# Designing a minibinder against a DUF3846 domain-containing protein

The target is a DUF3846 domain-containing protein.

Target sequence: MKLYEVGCIVKDVQPKNGEKISLEEAQALVDGYVELVHLNDDNILLCDEEGLLKHKPINTLATIQARGLGWKGSYLVGSVLFLKDKEF

Starting binder sequence: NPGLTAEQARGIAAWLAEELAAGQTEEHLAYILRHQLNEGNLLLVAKKAVQYAFEQGSEKLMRSLRSILRRVKPEVADRVDEVFDGDPEEYLSQ

Computed backbone of the complex, before any changes:
């Protein structure tokens, strides 16, 4: 799974235990309460559900990646985790 | 070099074109990128933007991408101008 951070930073991330990332781990990575967005096929993303309220900066690479996977929204903000639905 | 890949830089250039077509302003797009691109990444995006606009055959797009990218980091706008003044065909292989 890949974490997209603001500033064009992309990191490979591994779950602490097994194949699935825990809610606690996901919340730490996105720095907030997790919102789940379904993408094309079995792809999902996780982001801070309050990211806009917190005025987090737009994440351009994450937005481009999500749109390439069928997302139709405007902009993603803050850190965004991309993974398969079976991994959460 | 943990910077942008060529594919990612081209993706940003294409994204700028899409946002312009959707009615976004050049100033807003520059503001969005200001906090995300260092100088090296900006220049790579500029090279891919020249290539992209050349492939689209659009002088209007070329001018718009130049205007946006000059505004991202005004302190290096002359280096962005040098990229846009260069030969687009030199960038096709990069």
């Amino acid at each position: 799974m890949k974490l997209y951070e603001v500033g064009c930073i992309v990191k490979d991330v591994q779950p602490k235990n097994g194949e699935k990332i825990s809610l606690e781990e996901a919340q730490a990575l996105v720095d907030g309460y997790v919102e789940l967005v379904h993408l094309n096929d079995d792809n999902i993303l996780l982001c801070d559900e309050e990211g806009l309220l917190k005025h987090k900066p737009i994440n351009t690479l994450a937005t481009i990646q999500a749109r390439g996977l069928g997302w139709k929204g405007s902009y993603l903000v803050g850190s965004v985790l991309f993974l398969k639905d079976k991994e959460f | 070099n943990p910077g942008l890949t060529a594919e990612q830089a081209r993706g940003i250039a294409a994204w700028l074109a899409e946002e312009l077509a959707a009615g976004q302003t050049e100033e807003h797009l520059a503001y969005i990128l200001r906090h995300q691109l260092n100088e090296g990444n900006l220049l790579l995006v500029a090279k891919k933007a020249v290539q992209y606009a050349f492939e689209q055959g659009s002088e209007k797009l070329m001018r718009s991408l130049r205007s946006i990218l000059r505004r991202v980091k005004p302190e290096v706008a002359d280096r962005v101008d040098e990229v846009f003044d260069g030969d687009p065909e030199e960038y096709l292989s990069q």

Every structure described here, and every gain, loss or lack of change in binding, is a computational estimate rather than a measurement.

## The end of helix 2 and the adjoining loop

Changing Q to H at binder position 36 is predicted to make binding much weaker. In the starting design, this helix 2 glutamine lies against target G7 and hydrogen bonds to the backbone of target I58 and T60, as well as to the T60 side chain. With histidine, the binder cannot be placed reliably, so it is only an inference that the rigid ring fails to reproduce the amide's bonds.

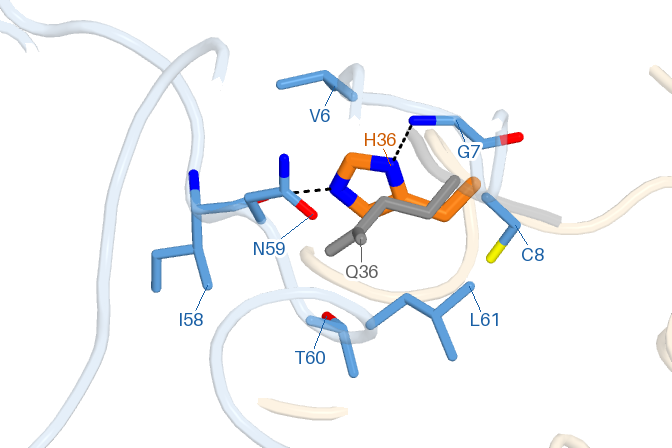
Q to H at position 36, with the old side chain gray, the new one orange and target residues, including G7, I58 and T60, blue. Here and below, any dashes link polar atoms that lie close in one sampled model; the text follows the consensus of the predictions, so the two can differ.

Following L to F at position 37, the target is expected to be bound far worse than by the running best, still the starting design. The loop leucine only grazes target C8. The phenylalanine design has no dependable bound structure, which leaves the cause open.

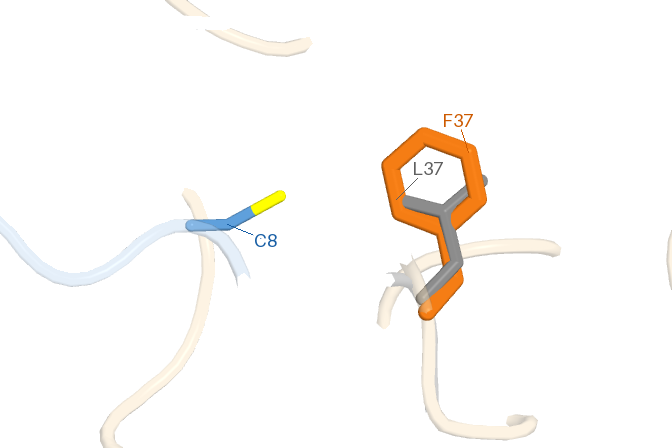
L to F at position 37, beside target C8.

## Helices 1 and 2 along target P57 to I64

With G to A at position 11, predicted binding improves, and this design becomes the running best. Both residues just brush target I64, while binder W15 loses its contact with target Y75, so the contacts do not explain the gain. Alanine generally suits a helix better than glycine and may steady helix 1.

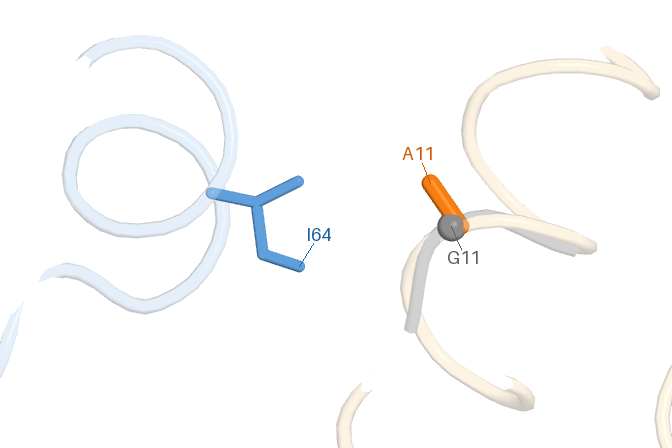
G to A at position 11, beside target I64.

In the models, L to H at position 33 appears to compromise binding, and leucine stays. This helix 2 leucine rests against target T60. Histidine keeps that contact and adds a hydrogen bond to it, and binder W15 regains target Y75. The new bond may not repay the cost of partly burying a polar ring.

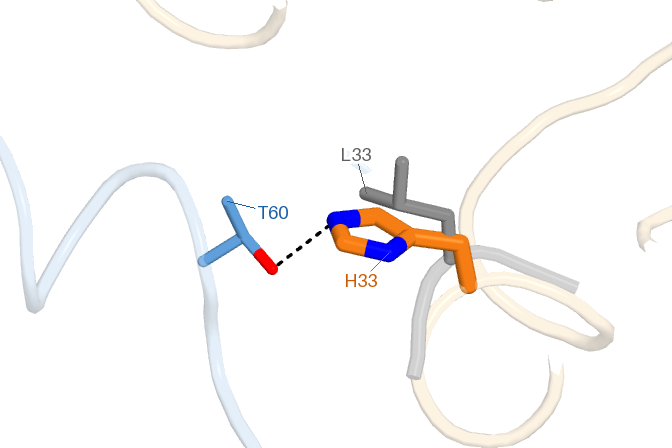
L to H at position 33, beside target T60.

Changing Q to N at position 36 makes computed binding stronger, and the edit is carried forward. Like glutamine in the running best, asparagine packs against target T60 and hydrogen bonds to its side chain and to the backbone of target I58 and T60. Elsewhere, binder W15 gains target Y75 and binder H35 gains target P57, while binder L33 leaves target T60. An amide that is one carbon shorter may make the same bonds with less flexibility to give up.

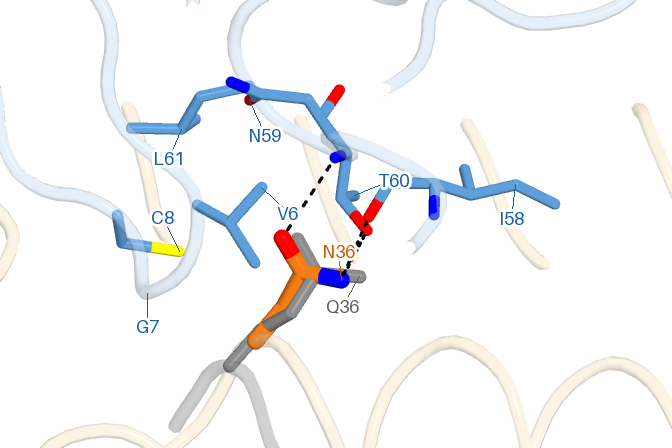
Q to N at position 36, with target residues including I58, N59 and T60.

Following H to N at position 35, the target is predicted to be bound about as well as by the running best, which keeps histidine. Either side chain reaches from helix 2 to target P57, suggesting that this contact needs no ring. Binder I12 loses its packing against target L61 at no evident cost.

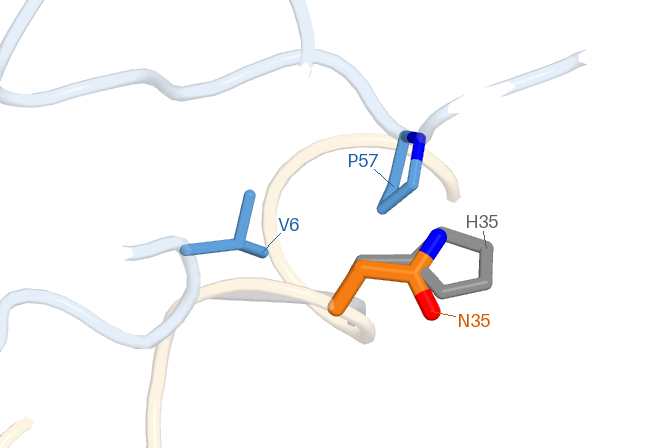
H to N at position 35, with target V6 and P57.

## The N-terminus and the helical face

With N to V at position 1, modelled binding weakens sharply, and the edit is dropped. The terminal asparagine hardly reaches target I9, whereas valine packs against it. An added hydrophobic contact would ordinarily seem helpful, so the contacts leave this result unexplained.

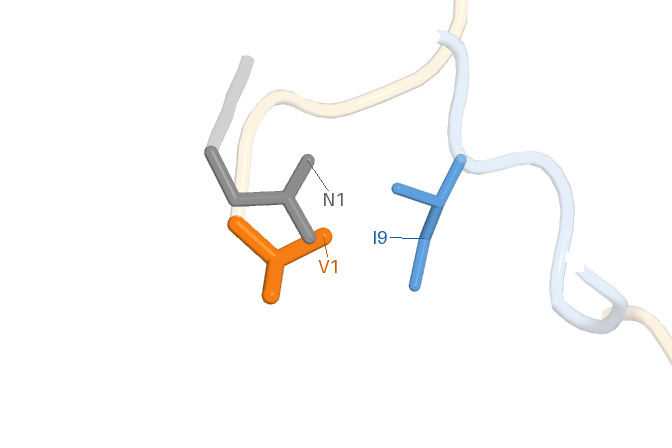
N to V at position 1, beside target I9.

By the predictions, A to K at position 11 appears to be neutral, so alanine remains. Lysine's long side chain lies against target I64, which alanine only skims. Both residues favor helices more than glycine does, fitting the idea that helix stability matters more here than contact.

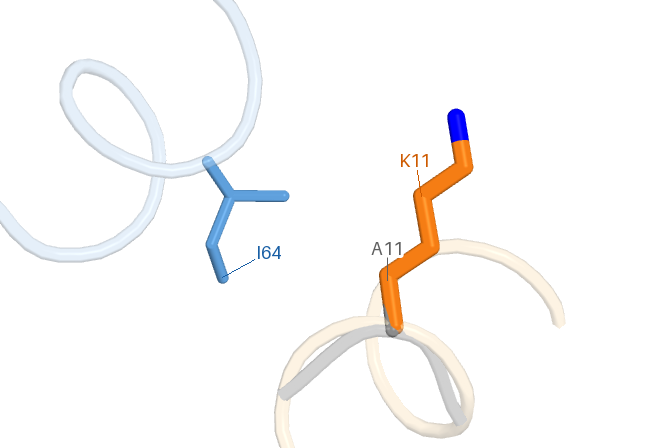
A to K at position 11, beside target I64.

Combining N to R at position 1 with I to S at position 32 makes predicted binding much weaker, and neither edit is kept. Arginine gives up the faint touch on target I9 and finds no lasting partner. On helix 2, isoleucine packs against target I58 and Y75, while serine keeps I58, loses Y75 and adds a backbone hydrogen bond to target T60.

Binder H28 now packs against target Y75 and hydrogen bonds to it, and binder E19 stops packing there. The loss of hydrophobic bulk at position 32 may matter, but the effects of the two edits cannot be separated.

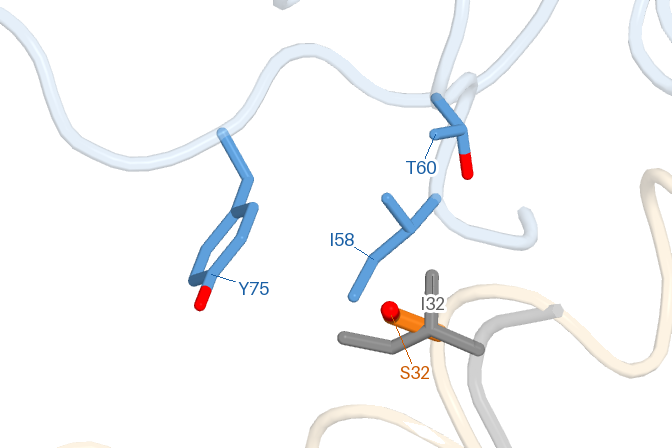
I to S at position 32, with target I58, T60 and Y75.

## Around target T60, R67 and Y75

Following E to Y at position 19, the target is expected to be bound far worse than by the running best, so glutamate stays. From helix 1, it forms a salt bridge with target R67 and meets target Y75 through both packing and a hydrogen bond. Tyrosine instead lies against target S74 and bonds to its backbone.

The rest of the interface shifts too. Binder N1 bonds to the backbone of target C8, and binder Q8 and A11 meet target I64, but binder I12 loses target L61 and binder W15 loses target I64 and Y75. The carboxylate probably helps position helix 1 in a way that a bulky, neutral ring cannot.

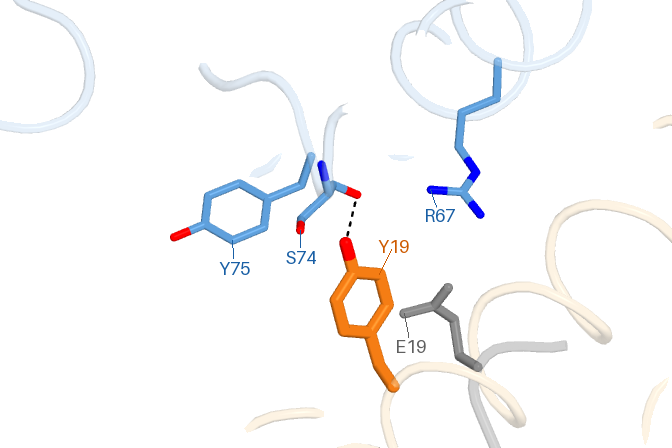
E to Y at position 19, with target R67, S74 and Y75.

With W to F at position 15 and V to A at position 80, computed binding improves, and both edits enter the running best. Phenylalanine on helix 1 covers target T60, I64 and Y75, just as tryptophan does. Position 80, on helix 5, has no persistent target contact before or after. The smaller ring may fit better, or alanine may suit the binder's fold, but neither edit can be credited alone.

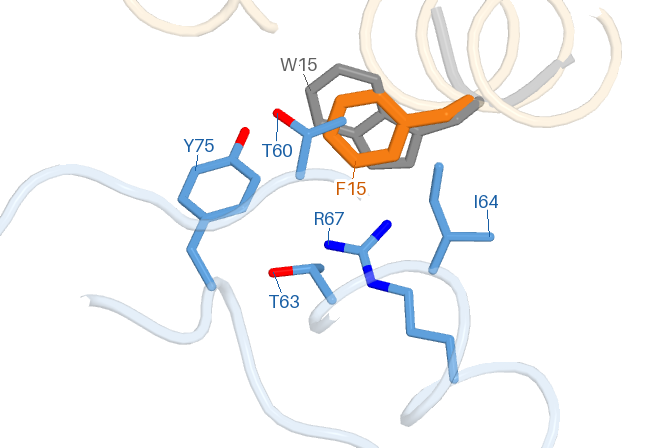
W to F at position 15, with target residues including T60, I64 and Y75.

In the calculations, N to S at position 36 appears to compromise binding, and asparagine is retained. Serine still hydrogen bonds to the side chain of target T60, but loses the packing there and the bonds to the backbone of target I58 and T60. A short hydroxyl seems unable to replace an amide, which offers a donor and an acceptor on separate atoms.

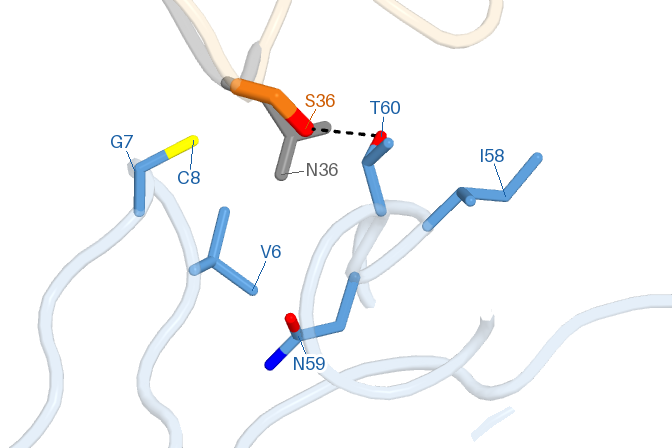
N to S at position 36, with target residues including I58, N59 and T60.

Pairing Q to Y at position 8 with E to W at position 19 is predicted to make binding much weaker, and both edits are discarded. In the running best, binder Q8 on helix 1 rests against target L61, and binder E19 engages target R67 and Y75. The edited binder has no trustworthy placement, so its contacts are unknown. Losing the salt bridge is a plausible cause, given the earlier tyrosine at position 19, though position 8 may contribute.

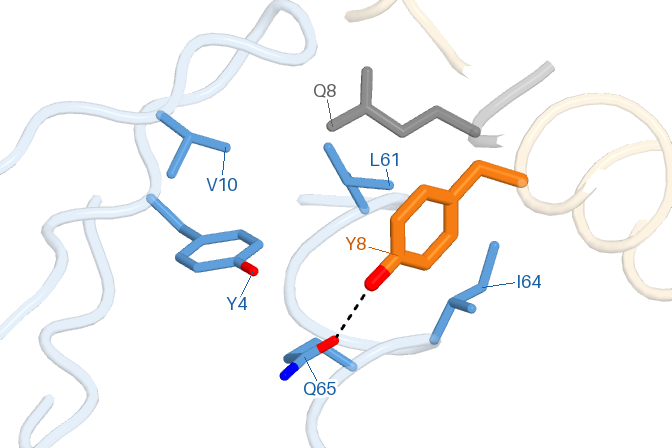
Q to Y at position 8, with target residues including L61, I64 and Q65.

## Helix 1 and the following loop beside target Y75

Following F to L at position 15, the target is predicted to be bound far worse than by the running best, which keeps phenylalanine. The ring spans target T60, I64 and Y75, but leucine reaches only I64. Binder A11 gains packing against target I64, while binder Q24 loses its hydrogen bond to target Y75. Hydrophobic character alone seems insufficient for a patch that a broad, flat ring can cover.

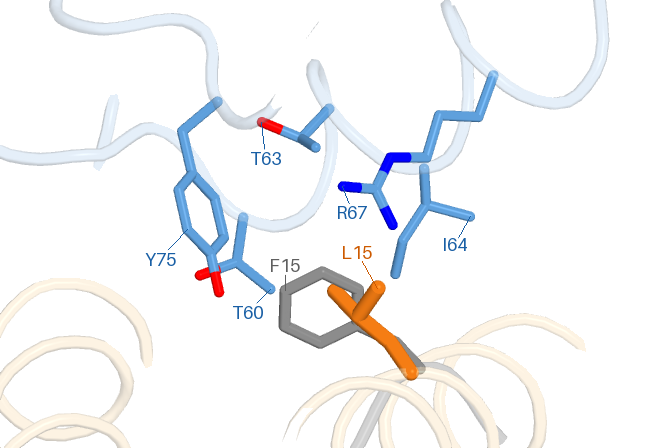
F to L at position 15, with target residues including T60, I64 and Y75.

With F to L at position 15 and H to N at position 35 together, modelled binding weakens greatly, and neither is adopted. Leucine again holds only target I64, and the bond from binder Q24 to target Y75 again disappears. Asparagine preserves histidine's contact with target P57. The earlier single edits point to leucine as the likely cause.

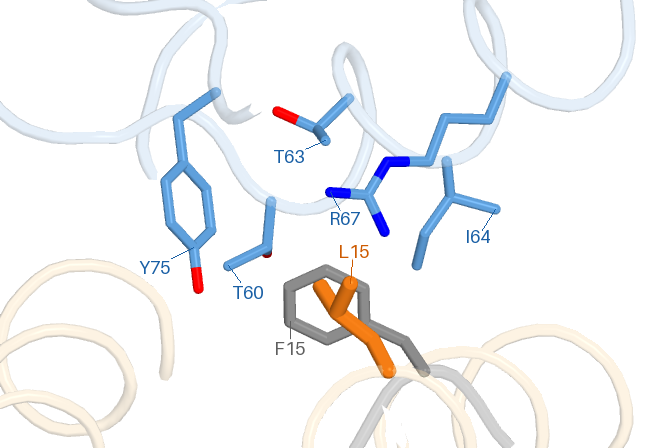
F to L at position 15 in the paired design, with target residues including T60, I64 and Y75.

In the models, Q to W at position 24 appears to reduce binding, so glutamine stays. This loop residue hydrogen bonds to target Y75, which tryptophan scarcely touches. The larger side chain apparently gives up a polar bond without gaining useful packing.

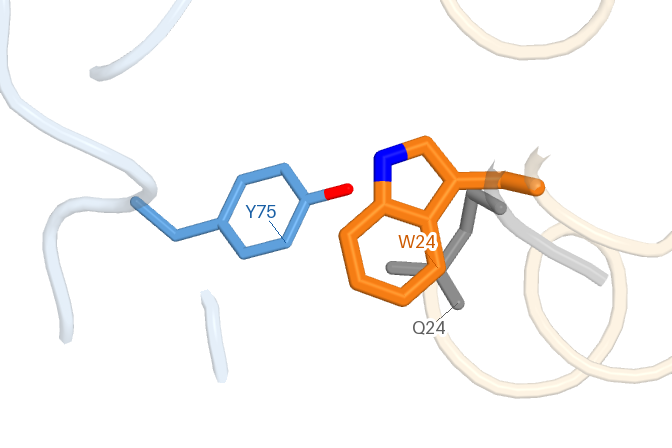
Q to W at position 24, beside target Y75.

Changing F to Y at position 15 makes predicted binding much weaker, and the edit is rejected. Tyrosine keeps target T60 and I64 but loses target Y75, and binder E19 also stops packing against that residue. Since both phenylalanine and tryptophan can cover the whole patch, the trouble probably lies in the hydroxyl at the ring's tip, which may crowd its neighbors or lack a bonding partner.

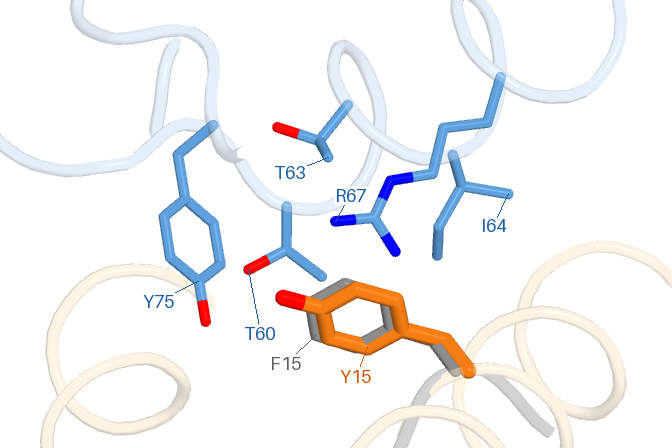
F to Y at position 15, with target residues including T60, I64 and Y75.

## Along helix 2

Following L to K at position 29, the target is expected to be bound far worse than by the running best, and leucine remains. Neither residue makes sustained contact with the target. Binder I32 gains a backbone hydrogen bond to target T60 and binder L33 gains packing there, which does not explain the loss. A charge at this position may disturb the binder's own packing.

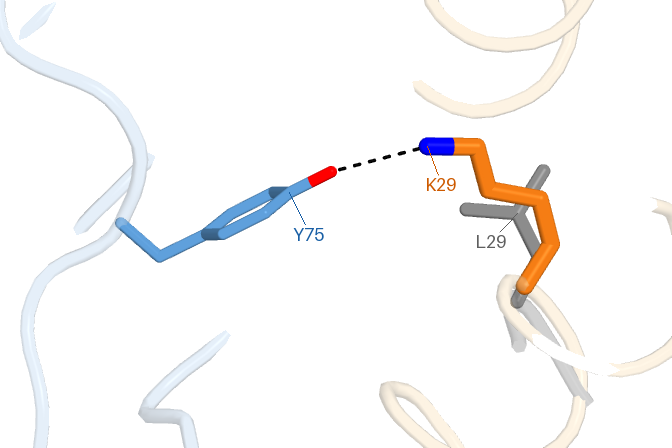
L to K at position 29, with target Y75.

With H to Q at position 35, computed binding holds steady, and the running best is unchanged. Glutamine lies against target P57 as histidine and asparagine do, again suggesting a tolerant position.

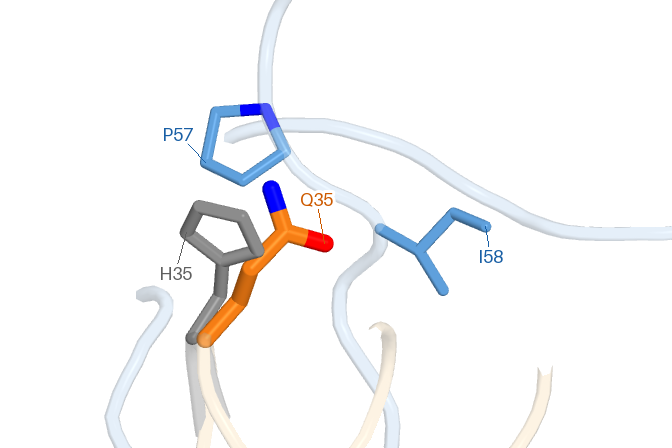
H to Q at position 35, with target P57 and I58.

## The whole interface

The best design overall carries G to A at position 11, W to F at position 15, Q to N at position 36 and V to A at position 80. It is predicted to bind far better than the starting design, and its interface is modelled with confidence.

Final binder sequence: NPGLTAEQARAIAAFLAEELAAGQTEEHLAYILRHNLNEGNLLLVAKKAVQYAFEQGSEKLMRSLRSILRRVKPEVADRADEVFDGDPEEYLSQ

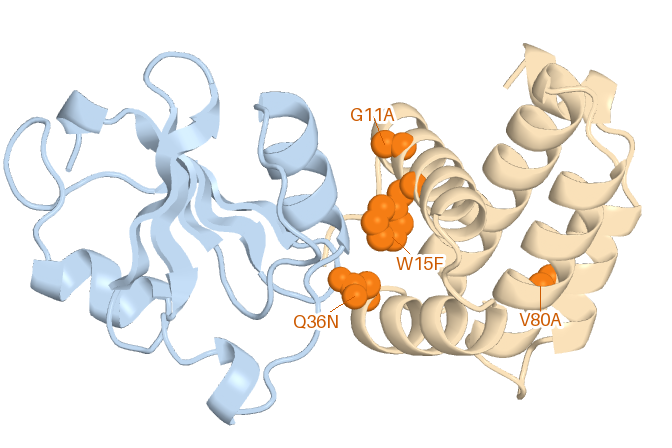
The final complex, with the target pale blue, the binder pale orange and the side chains that differ from the start as orange spheres.

The predictions favor a binder built around three positions. Position 36 prefers an amide, ideally asparagine, that bonds to target I58 and T60. Position 15 suits phenylalanine, or the original tryptophan, laid across target T60, I64 and Y75. Position 19 favors glutamate, paired with target R67 and bonded to target Y75.

Around these, binder Q24 supplies another hydrogen bond to target Y75, and binder I32 packs against target I58 and Y75. Binder L4, Q8 and I12 together cover target C8, L61 and I64, although none of these, nor binder I32, is tested alone. Position 11 favors a helix-forming residue over glycine, and position 35 accepts histidine, asparagine or glutamine.

The predictions argue against histidine or serine at binder position 36, leucine or tyrosine at 15, and aromatic replacements at 19, 24 or 37. They also disfavor histidine at 33, lysine at 29 and valine at 1, even though each of those designs gains contacts with the target.